Researcher: The target is a DUF4031 domain-containing protein from Alphaproteobacteria: MALYVDDPRHPLGRMKMCHMTADSLEELHAAADRLGLRRDWYQGPPASRFNHYDISLSRRRRAVEELDAQEVNTRTIVTIARRMALREALKTPRGRY

The starting design is a 65-residue minibinder: MKEEEYTEKEKYVLEELYHYYKKYPEGKGFGSSYYKKGRKLYKKYKKEYPELIEEFDKYKKEYLQ

Computed backbone of the complex, before any changes:
Amino acid sequence: MALYVDDPRHPLGRMKMCHMTADSLEELHAAADRLGLRRDWYQGPPASRFNHYDISLSRRRRAVEELDAQEVNTRTIVTIARRMALREALKTPRGRY
Amino acid sequence: MKEEEYTEKEKYVLEELYHYYKKYPEGKGFGSSYYKKGRKLYKKYKKEYPELIEEFDKYKKEYLQ
């Protein structure tokens, strides 16, 4: 099971947010649950072009230390998330148009 | 380190508002119960945490659009 986080760059008050994604949607939601994130904070198509959660620096530390998340750059996050979204779309006969 | 100056409740307040606002920026979710819930929560938190919400408003225009 692989979980990924990027560098925290997006400010929210005095917090900084980063992206979190995984190899599958199931893995992503499971990690979010363990970190105390709400499911309705999930972002994915069509509203977001890639499947992810935005997480704070403190939750990022927990992801790395407790869930063995791999630290990667943002481009890698986007690539992984887009690959997951395409894989999920191919499993579903309903269109994404 | 500045994130650690917030209590856990204050961090949650900011995260909650961030996600409501990001999901439906600038009225894109007009009429939705999720958008209406976010606006009610913002008004509640503005009364309870006025300084925190001032910080949220300052960054909202720059980073949440």
């Amino acid at each position: 099971m692989a979980l990924y986080v990027d560098d925290p760059r997006h400010p929210l008050g005095r917090m900084k947010m980063c992206h979190m994604t995984a190899d599958s949607l199931e893995e992503l939601h499971a990690a979010a649950d363990r970190l105390g994130l709400r499911r309705d904070w999930y972002q994915g198509p069509p509203a977001s072009r890639f499947n992810h959660y935005d997480i704070s620096l403190s939750r990022r530390r927990r992801a790395v230390e407790e869930l063995d998340a791999q630290e990667v750059n943002t481009r890698t996050i986007v690539t992984i998330a887009r690959r997951m979204a395409l894989r999920e779309a191919l499993k579903t006969p309903r269109g994404r148009y | 380190m500045k994130e650690e100056e917030y209590t856990e409740k204050e961090k949650y307040v900011l995260e909650e508002l961030y996600h409501y606002y990001k999901k439906y920026p600038e009225g894109k979710g007009f009429g939705s119960s999720y958008y209406k819930k976010g606006r009610k929560l913002y008004k509640k938190y503005k009364k309870e945490y006025p300084e925190l919400i001032e910080e949220f408003d300052k960054y909202k225009k720059e980073y949440l659009q």

How does it sit?

Modeller: Every structure and binding outcome here is a prediction from a modelled interface, not a measurement. The binder's first helix lays Leu14 and Tyr18 against target Leu12, and Tyr12, Glu15 and His19 against target Trp41. Its Glu15, Glu16 and Lys22 form salt bridges with target Arg59, Arg38 and Asp54, respectively. The opening loop runs along target Arg14 and Met15, while the third helix reaches target Pro11.

Researcher: What do p.Lys2Ser and p.Glu55Asp in the binder do?

Modeller: Predicted affinity increases, and this variant becomes the parent sequence. In the loop, Ser2 only grazes target Arg14, where lysine rested. In the third helix, the shorter Asp55 trades a salt bridge with that arginine for contact with target Gly13. Removing a positive charge near arginine may help, but neither substitution is isolated.

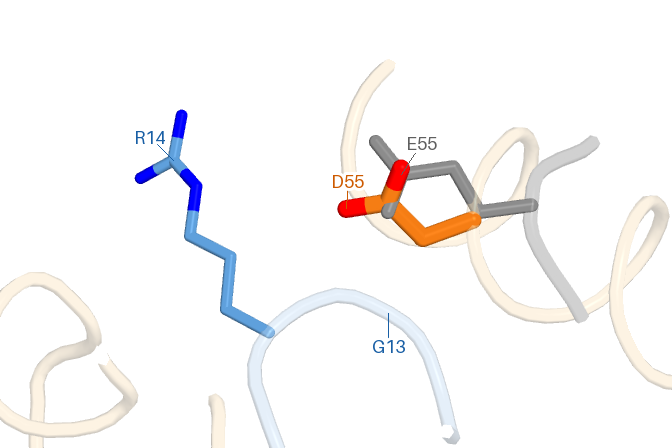
Binder p.Glu55Asp is shown with the old side chain gray, the new one orange, and target Gly13 and Arg14 blue. Dashes in these pictures mark polar contacts in a single prediction; the discussion ignores those that don't recur across predictions.

Researcher: And p.His19Trp with p.Lys22Ala?

Modeller: The pair is expected to hurt badly, and no reliable binding pose emerges. Alanine cannot keep the salt bridge to target Asp54, and the bulky Trp19 might crowd target Trp41.

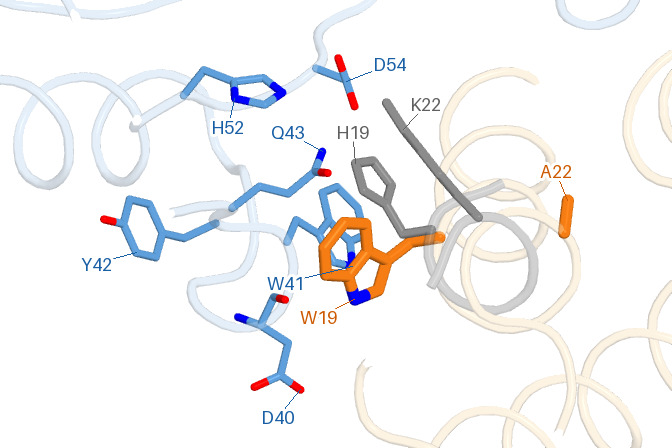
Binder p.His19Trp and p.Lys22Ala appear with target Trp41, Gln43 and Asp54.

Researcher: What about p.Glu15Asp and p.Glu16His?

Modeller: Predicted affinity decreases, with the binder's placement uncertain. The glutamates pair with target Arg59 and Arg38; aspartate may fall short of the former, and histidine lacks the negative charge for the latter.

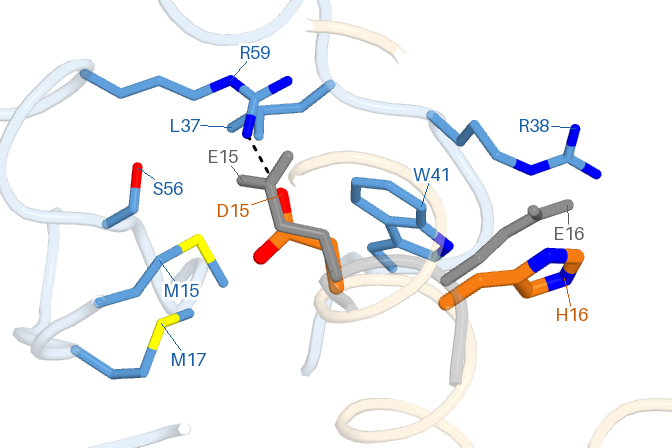
Binder p.Glu15Asp and p.Glu16His appear with target Arg38, Trp41 and Arg59.

Researcher: How do p.Glu4Gln, p.Glu5His, p.Tyr6Ser and p.Tyr12Met fare?

Modeller: They are computed to be strongly unfavorable, leaving no trustworthy pose. In the parent sequence, Glu4 and Glu5 pair with target Arg61 and Arg14. Binder Tyr6 hydrogen-bonds to the target's Arg14 backbone, and Tyr12 to target Arg38. Losing any of these could matter.

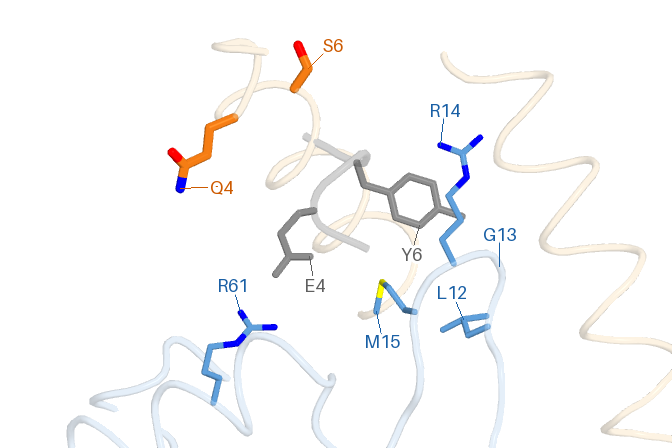
Binder p.Tyr6Ser and p.Glu4Gln are overlaid on the earlier pose, with target Arg14, Met15 and Arg61.

Researcher: Take p.Glu5Asp, p.His19Asn, p.Tyr24Ala and p.Leu52Val.

Modeller: These are expected to help and are carried forward. Asp5 touches target Arg14 without the former salt bridge, and Asn19 keeps histidine's contact with target Trp41. Positions 24 and 52 have no lasting target contact before or after. Binder Tyr20 gains hydrogen bonds to target Arg38 and Asp40, while binder Tyr12 and Glu16 release that arginine. The benefit may lie in this rearrangement.

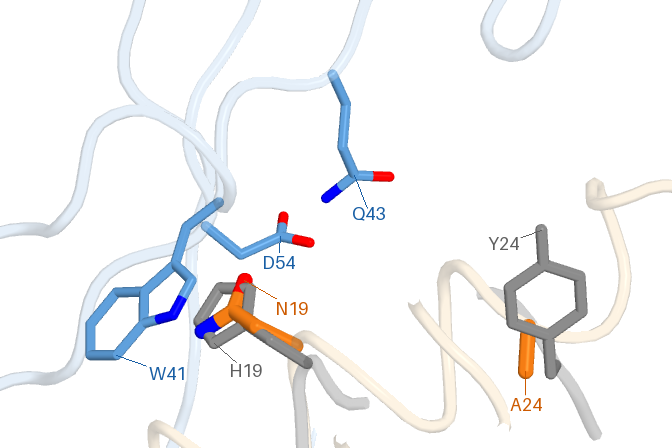
Binder p.His19Asn and p.Tyr24Ala appear with target Trp41, Gln43 and Asp54.

Researcher: What follows from p.Lys22Arg and p.Lys37Ala?

Modeller: Predicted affinity decreases. Arg22 still pairs with target Asp54 but no longer leans on target Gln43. In the second helix, Ala37 gives up a salt bridge to target Asp40. Relieving lysine's likely repulsion with target Arg38 apparently does not compensate.

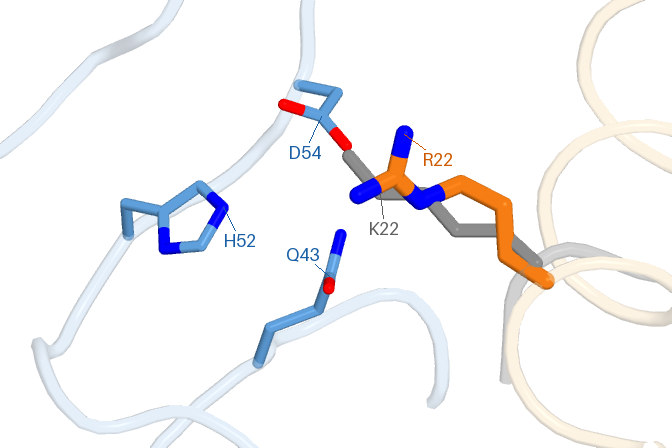
Binder p.Lys22Arg appears with target Gln43, His52 and Asp54.

Researcher: And p.Glu3Gln, p.Tyr6Phe, p.Lys22Glu and p.Glu26Phe?

Modeller: This variant is computed to be very unfavorable and cannot be placed reliably. Glu22 would put a negative charge beside target Asp54, and Phe6 lacks the hydroxyl that bonds to the target backbone. Glu3's hydrogen bonds to target Ser58 and Glu26's contact with target Ala47 are also at stake.

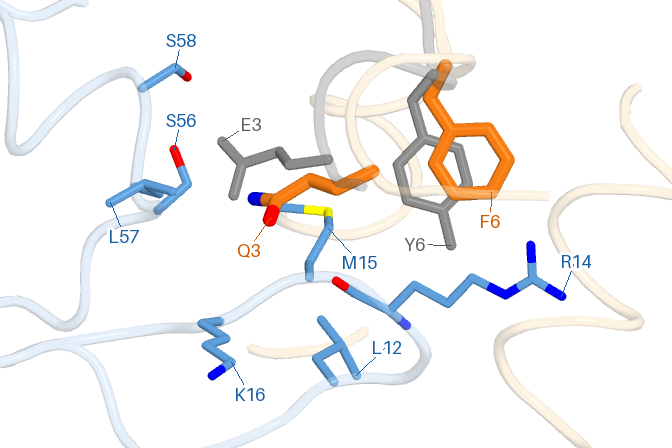
Binder p.Glu3Gln and p.Tyr6Phe appear with target Arg14, Met15, Leu57 and Ser58.

Researcher: What about p.Glu3Tyr with p.Tyr18Arg?

Modeller: Predicted affinity decreases sharply, and the pose is unresolved. Glu3's carboxylate suits the target backbone at Leu57 and Ser58, while binder Tyr18 lies against target Leu12 and Met17 and hydrogen-bonds to target Asp54. Either replacement could spoil a close fit.

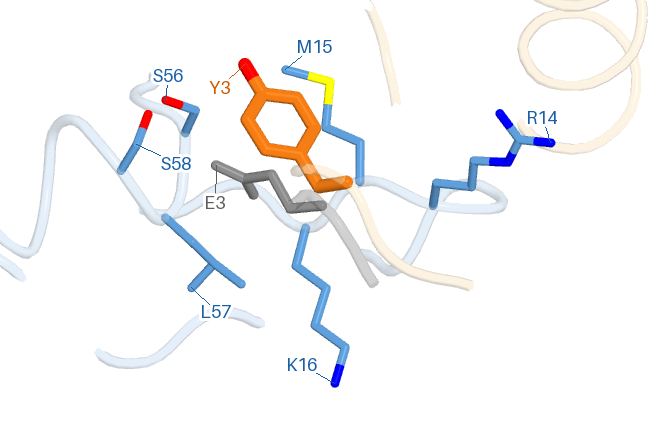
Binder p.Glu3Tyr appears with target Met15, Leu57 and Ser58.

Researcher: Consider p.Asp5Thr and p.Asn19Asp.

Modeller: They are expected to hurt. Thr5 gains a hydrogen bond to target Arg14 and Asp19 stays against target Trp41, but binder Tyr20 loses its bond to target Arg38. A new negative charge near target Asp40 may also be costly.

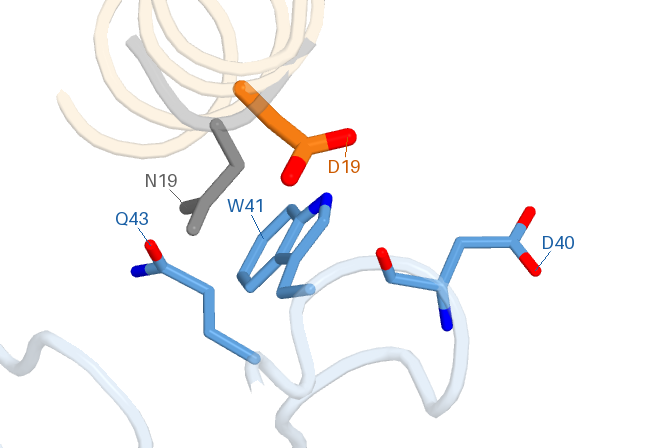
Binder p.Asn19Asp appears with target Asp40, Trp41 and Gln43.

Researcher: How about p.Ser2Ala with p.Tyr18Arg?

Modeller: There is a large decrease in predicted affinity. Ala2 settles against target Arg14, and Arg18 still touches target Leu12 and Met17, replacing tyrosine's hydrogen bond to target Asp54 with a salt bridge. Both Arg18 variants fare poorly, suggesting that this partly hydrophobic patch prefers an aromatic ring, though neither isolates the substitution.

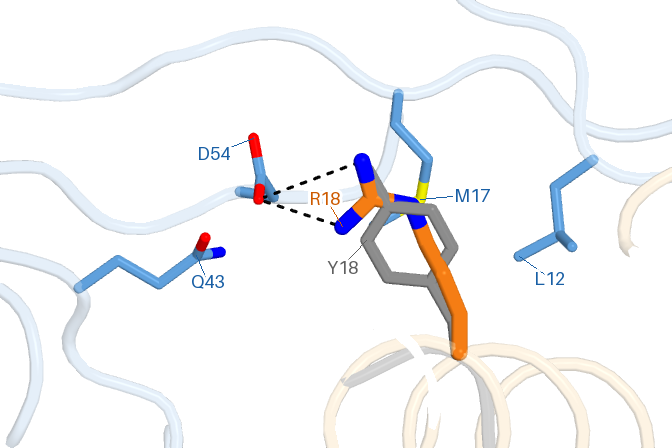
Binder p.Tyr18Arg appears with target Leu12, Met17 and Asp54.

Researcher: And p.Asp5Asn with p.Tyr63Phe?

Modeller: That is computed to be strongly unfavorable. Asn5 slips away from target Arg14, and Phe63, in the third helix, from target Pro11. Binder Tyr18 also loses its hydrogen bond to target Asp54, so even conservative substitutions seem able to disturb distant contacts.

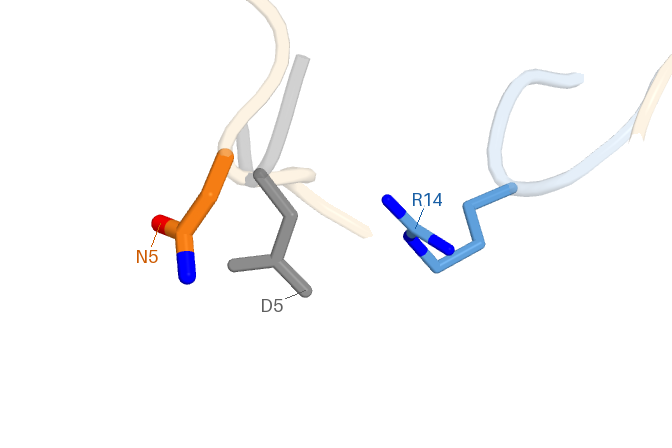
Binder p.Asp5Asn appears with target Arg14.

Researcher: What do p.Asn19His and p.Glu26Leu do?

Modeller: Predicted affinity decreases. His19 keeps contact with target Trp41, but Leu26, ending the first helix, leaves target Ala47. Binder Glu15 and Glu16 lose packing against target Arg59 and Trp41, which may outweigh the salt bridges gained with target Arg14 and Arg38.

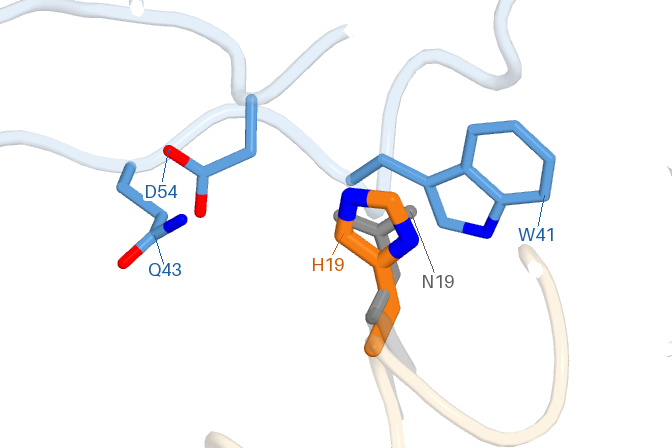
Binder p.Asn19His appears with target Trp41, Gln43 and Asp54.

Researcher: And p.Met1Gln with p.Glu26Leu?

Modeller: This pair is computed to be favorable and joins the parent sequence. Gln1 loses methionine's contact with target Arg14, while binder Asp5 gains a salt bridge there. Leu26 only brushes target Ala47. Since the previous variant shares Leu26, its setback may come from His19, or Gln1 may compensate here.

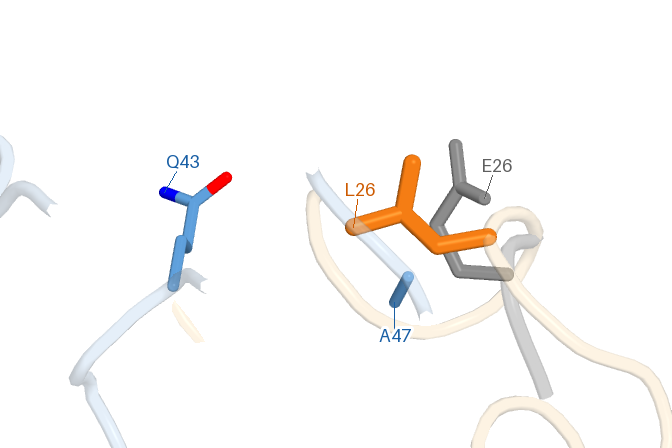
Binder p.Glu26Leu appears with target Gln43 and Ala47.

Researcher: How do p.Ser2Gln and p.Lys22Tyr fare?

Modeller: They are expected to hurt. Gln2, like serine, hardly reaches target Arg14, while Tyr22 forfeits the salt bridge to target Asp54, the likelier cost. Neighboring binder Lys23 also loses its hydrogen bonds to the target backbone.

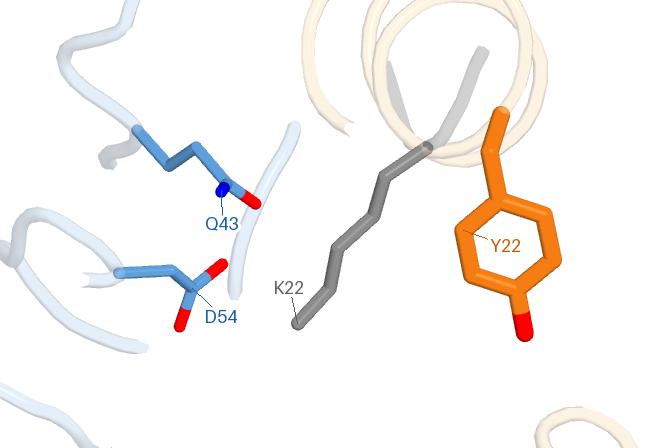
Binder p.Lys22Tyr appears with target Gln43 and Asp54.

Researcher: Take p.Ser2Lys and p.Asp5Glu.

Modeller: Predicted affinity is essentially unchanged, so the parent sequence stays. Lys2 makes fuller contact with target Arg14, and Glu5 pairs with that arginine as aspartate does.

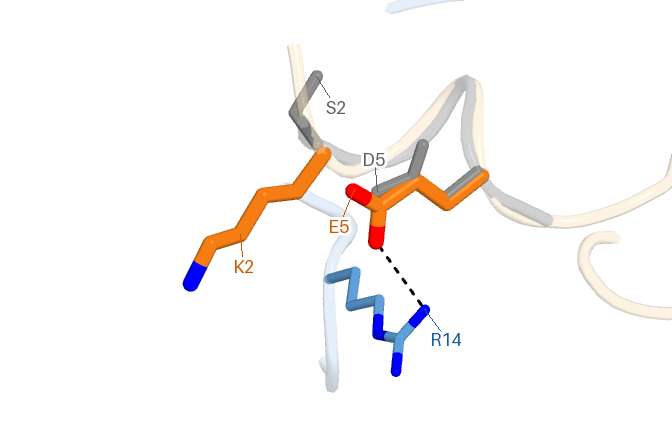
Binder p.Asp5Glu and p.Ser2Lys appear with target Arg14.

Researcher: What about p.Val13Ala and p.Pro25Lys?

Modeller: Predicted affinity increases, and both are kept. Neither position holds onto the target before or after, but alanine and lysine suit a helix better than valine and proline, so the effect may be structural. Binder Glu51 and Asp55 take over from Asp5 in pairing with target Arg14, while binder Glu4 releases target Arg61.

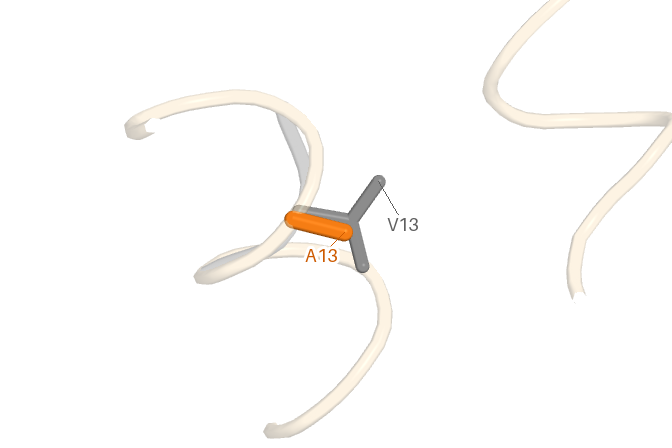
Binder p.Val13Ala is shown with no target residue close enough to draw.

Researcher: And p.Lys9Glu with p.Gly27Asn?

Modeller: They are computed to be about neutral and are not kept. Position 9 stays off the interface with either charge, and the loop's Asn27 adds only a glancing touch on target Ala47.

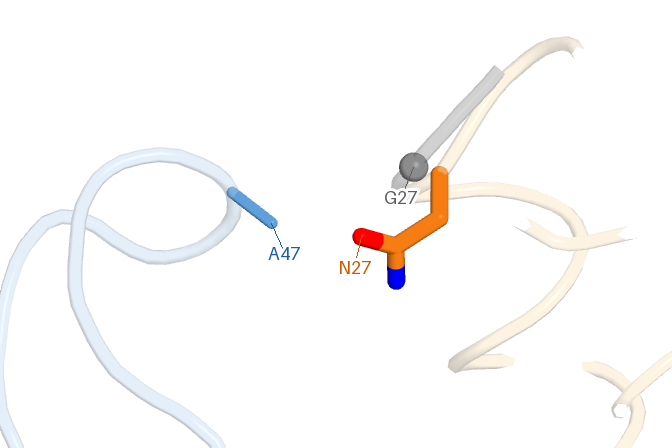
Binder p.Gly27Asn appears with target Ala47.

Researcher: Which design comes out best overall?

Modeller: The variant that adds p.Val13Ala and p.Pro25Lys, with a confidently modelled interface and predicted affinity far above the start: QSEEDYTEKEKYALEELYNYYKKAKLGKGFGSSYYKKGRKLYKKYKKEYPEVIEDFDKYKKEYLQ

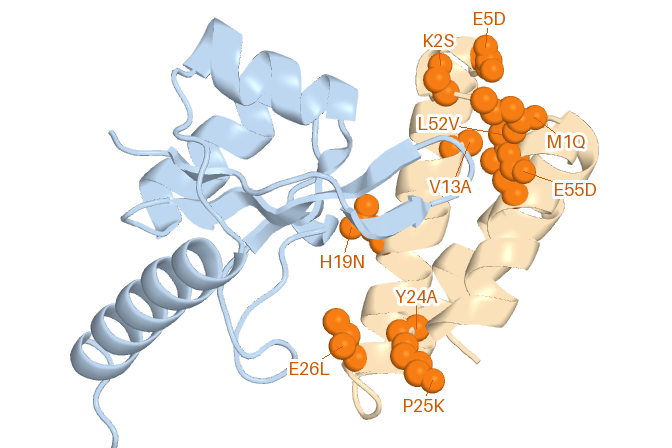
The whole complex shows the target pale blue, the binder pale orange, and side chains differing from the start as orange spheres.

Researcher: What does this target want from a binder?

Modeller: Substitutions come in groups here, so individual preferences are inferences. On the first helix, the predictions favor an aromatic hydrogen-bond donor, Tyr18, against target Leu12, Met17 and Asp54. They favor complementary charges too, with binder Lys22 facing target Asp54 and binder Glu15 facing target Arg59. Around target Trp41, they favor the binder's Tyr12, Tyr20 and a small, neutral Asn19.

Elsewhere, they favor binder Glu3 and Tyr6 hydrogen-bonding to the target backbone, Lys37 pairing with target Asp40, Tyr63 against target Pro11, and acidic side chains near target Arg14. Helix-friendly residues at binder positions 13 and 25 appear useful without touching the target.

The predictions argue against arginine at binder position 18, bulk or negative charge at 19, replacing Lys22, and stripping the hydroxyl from Tyr6 or Tyr63.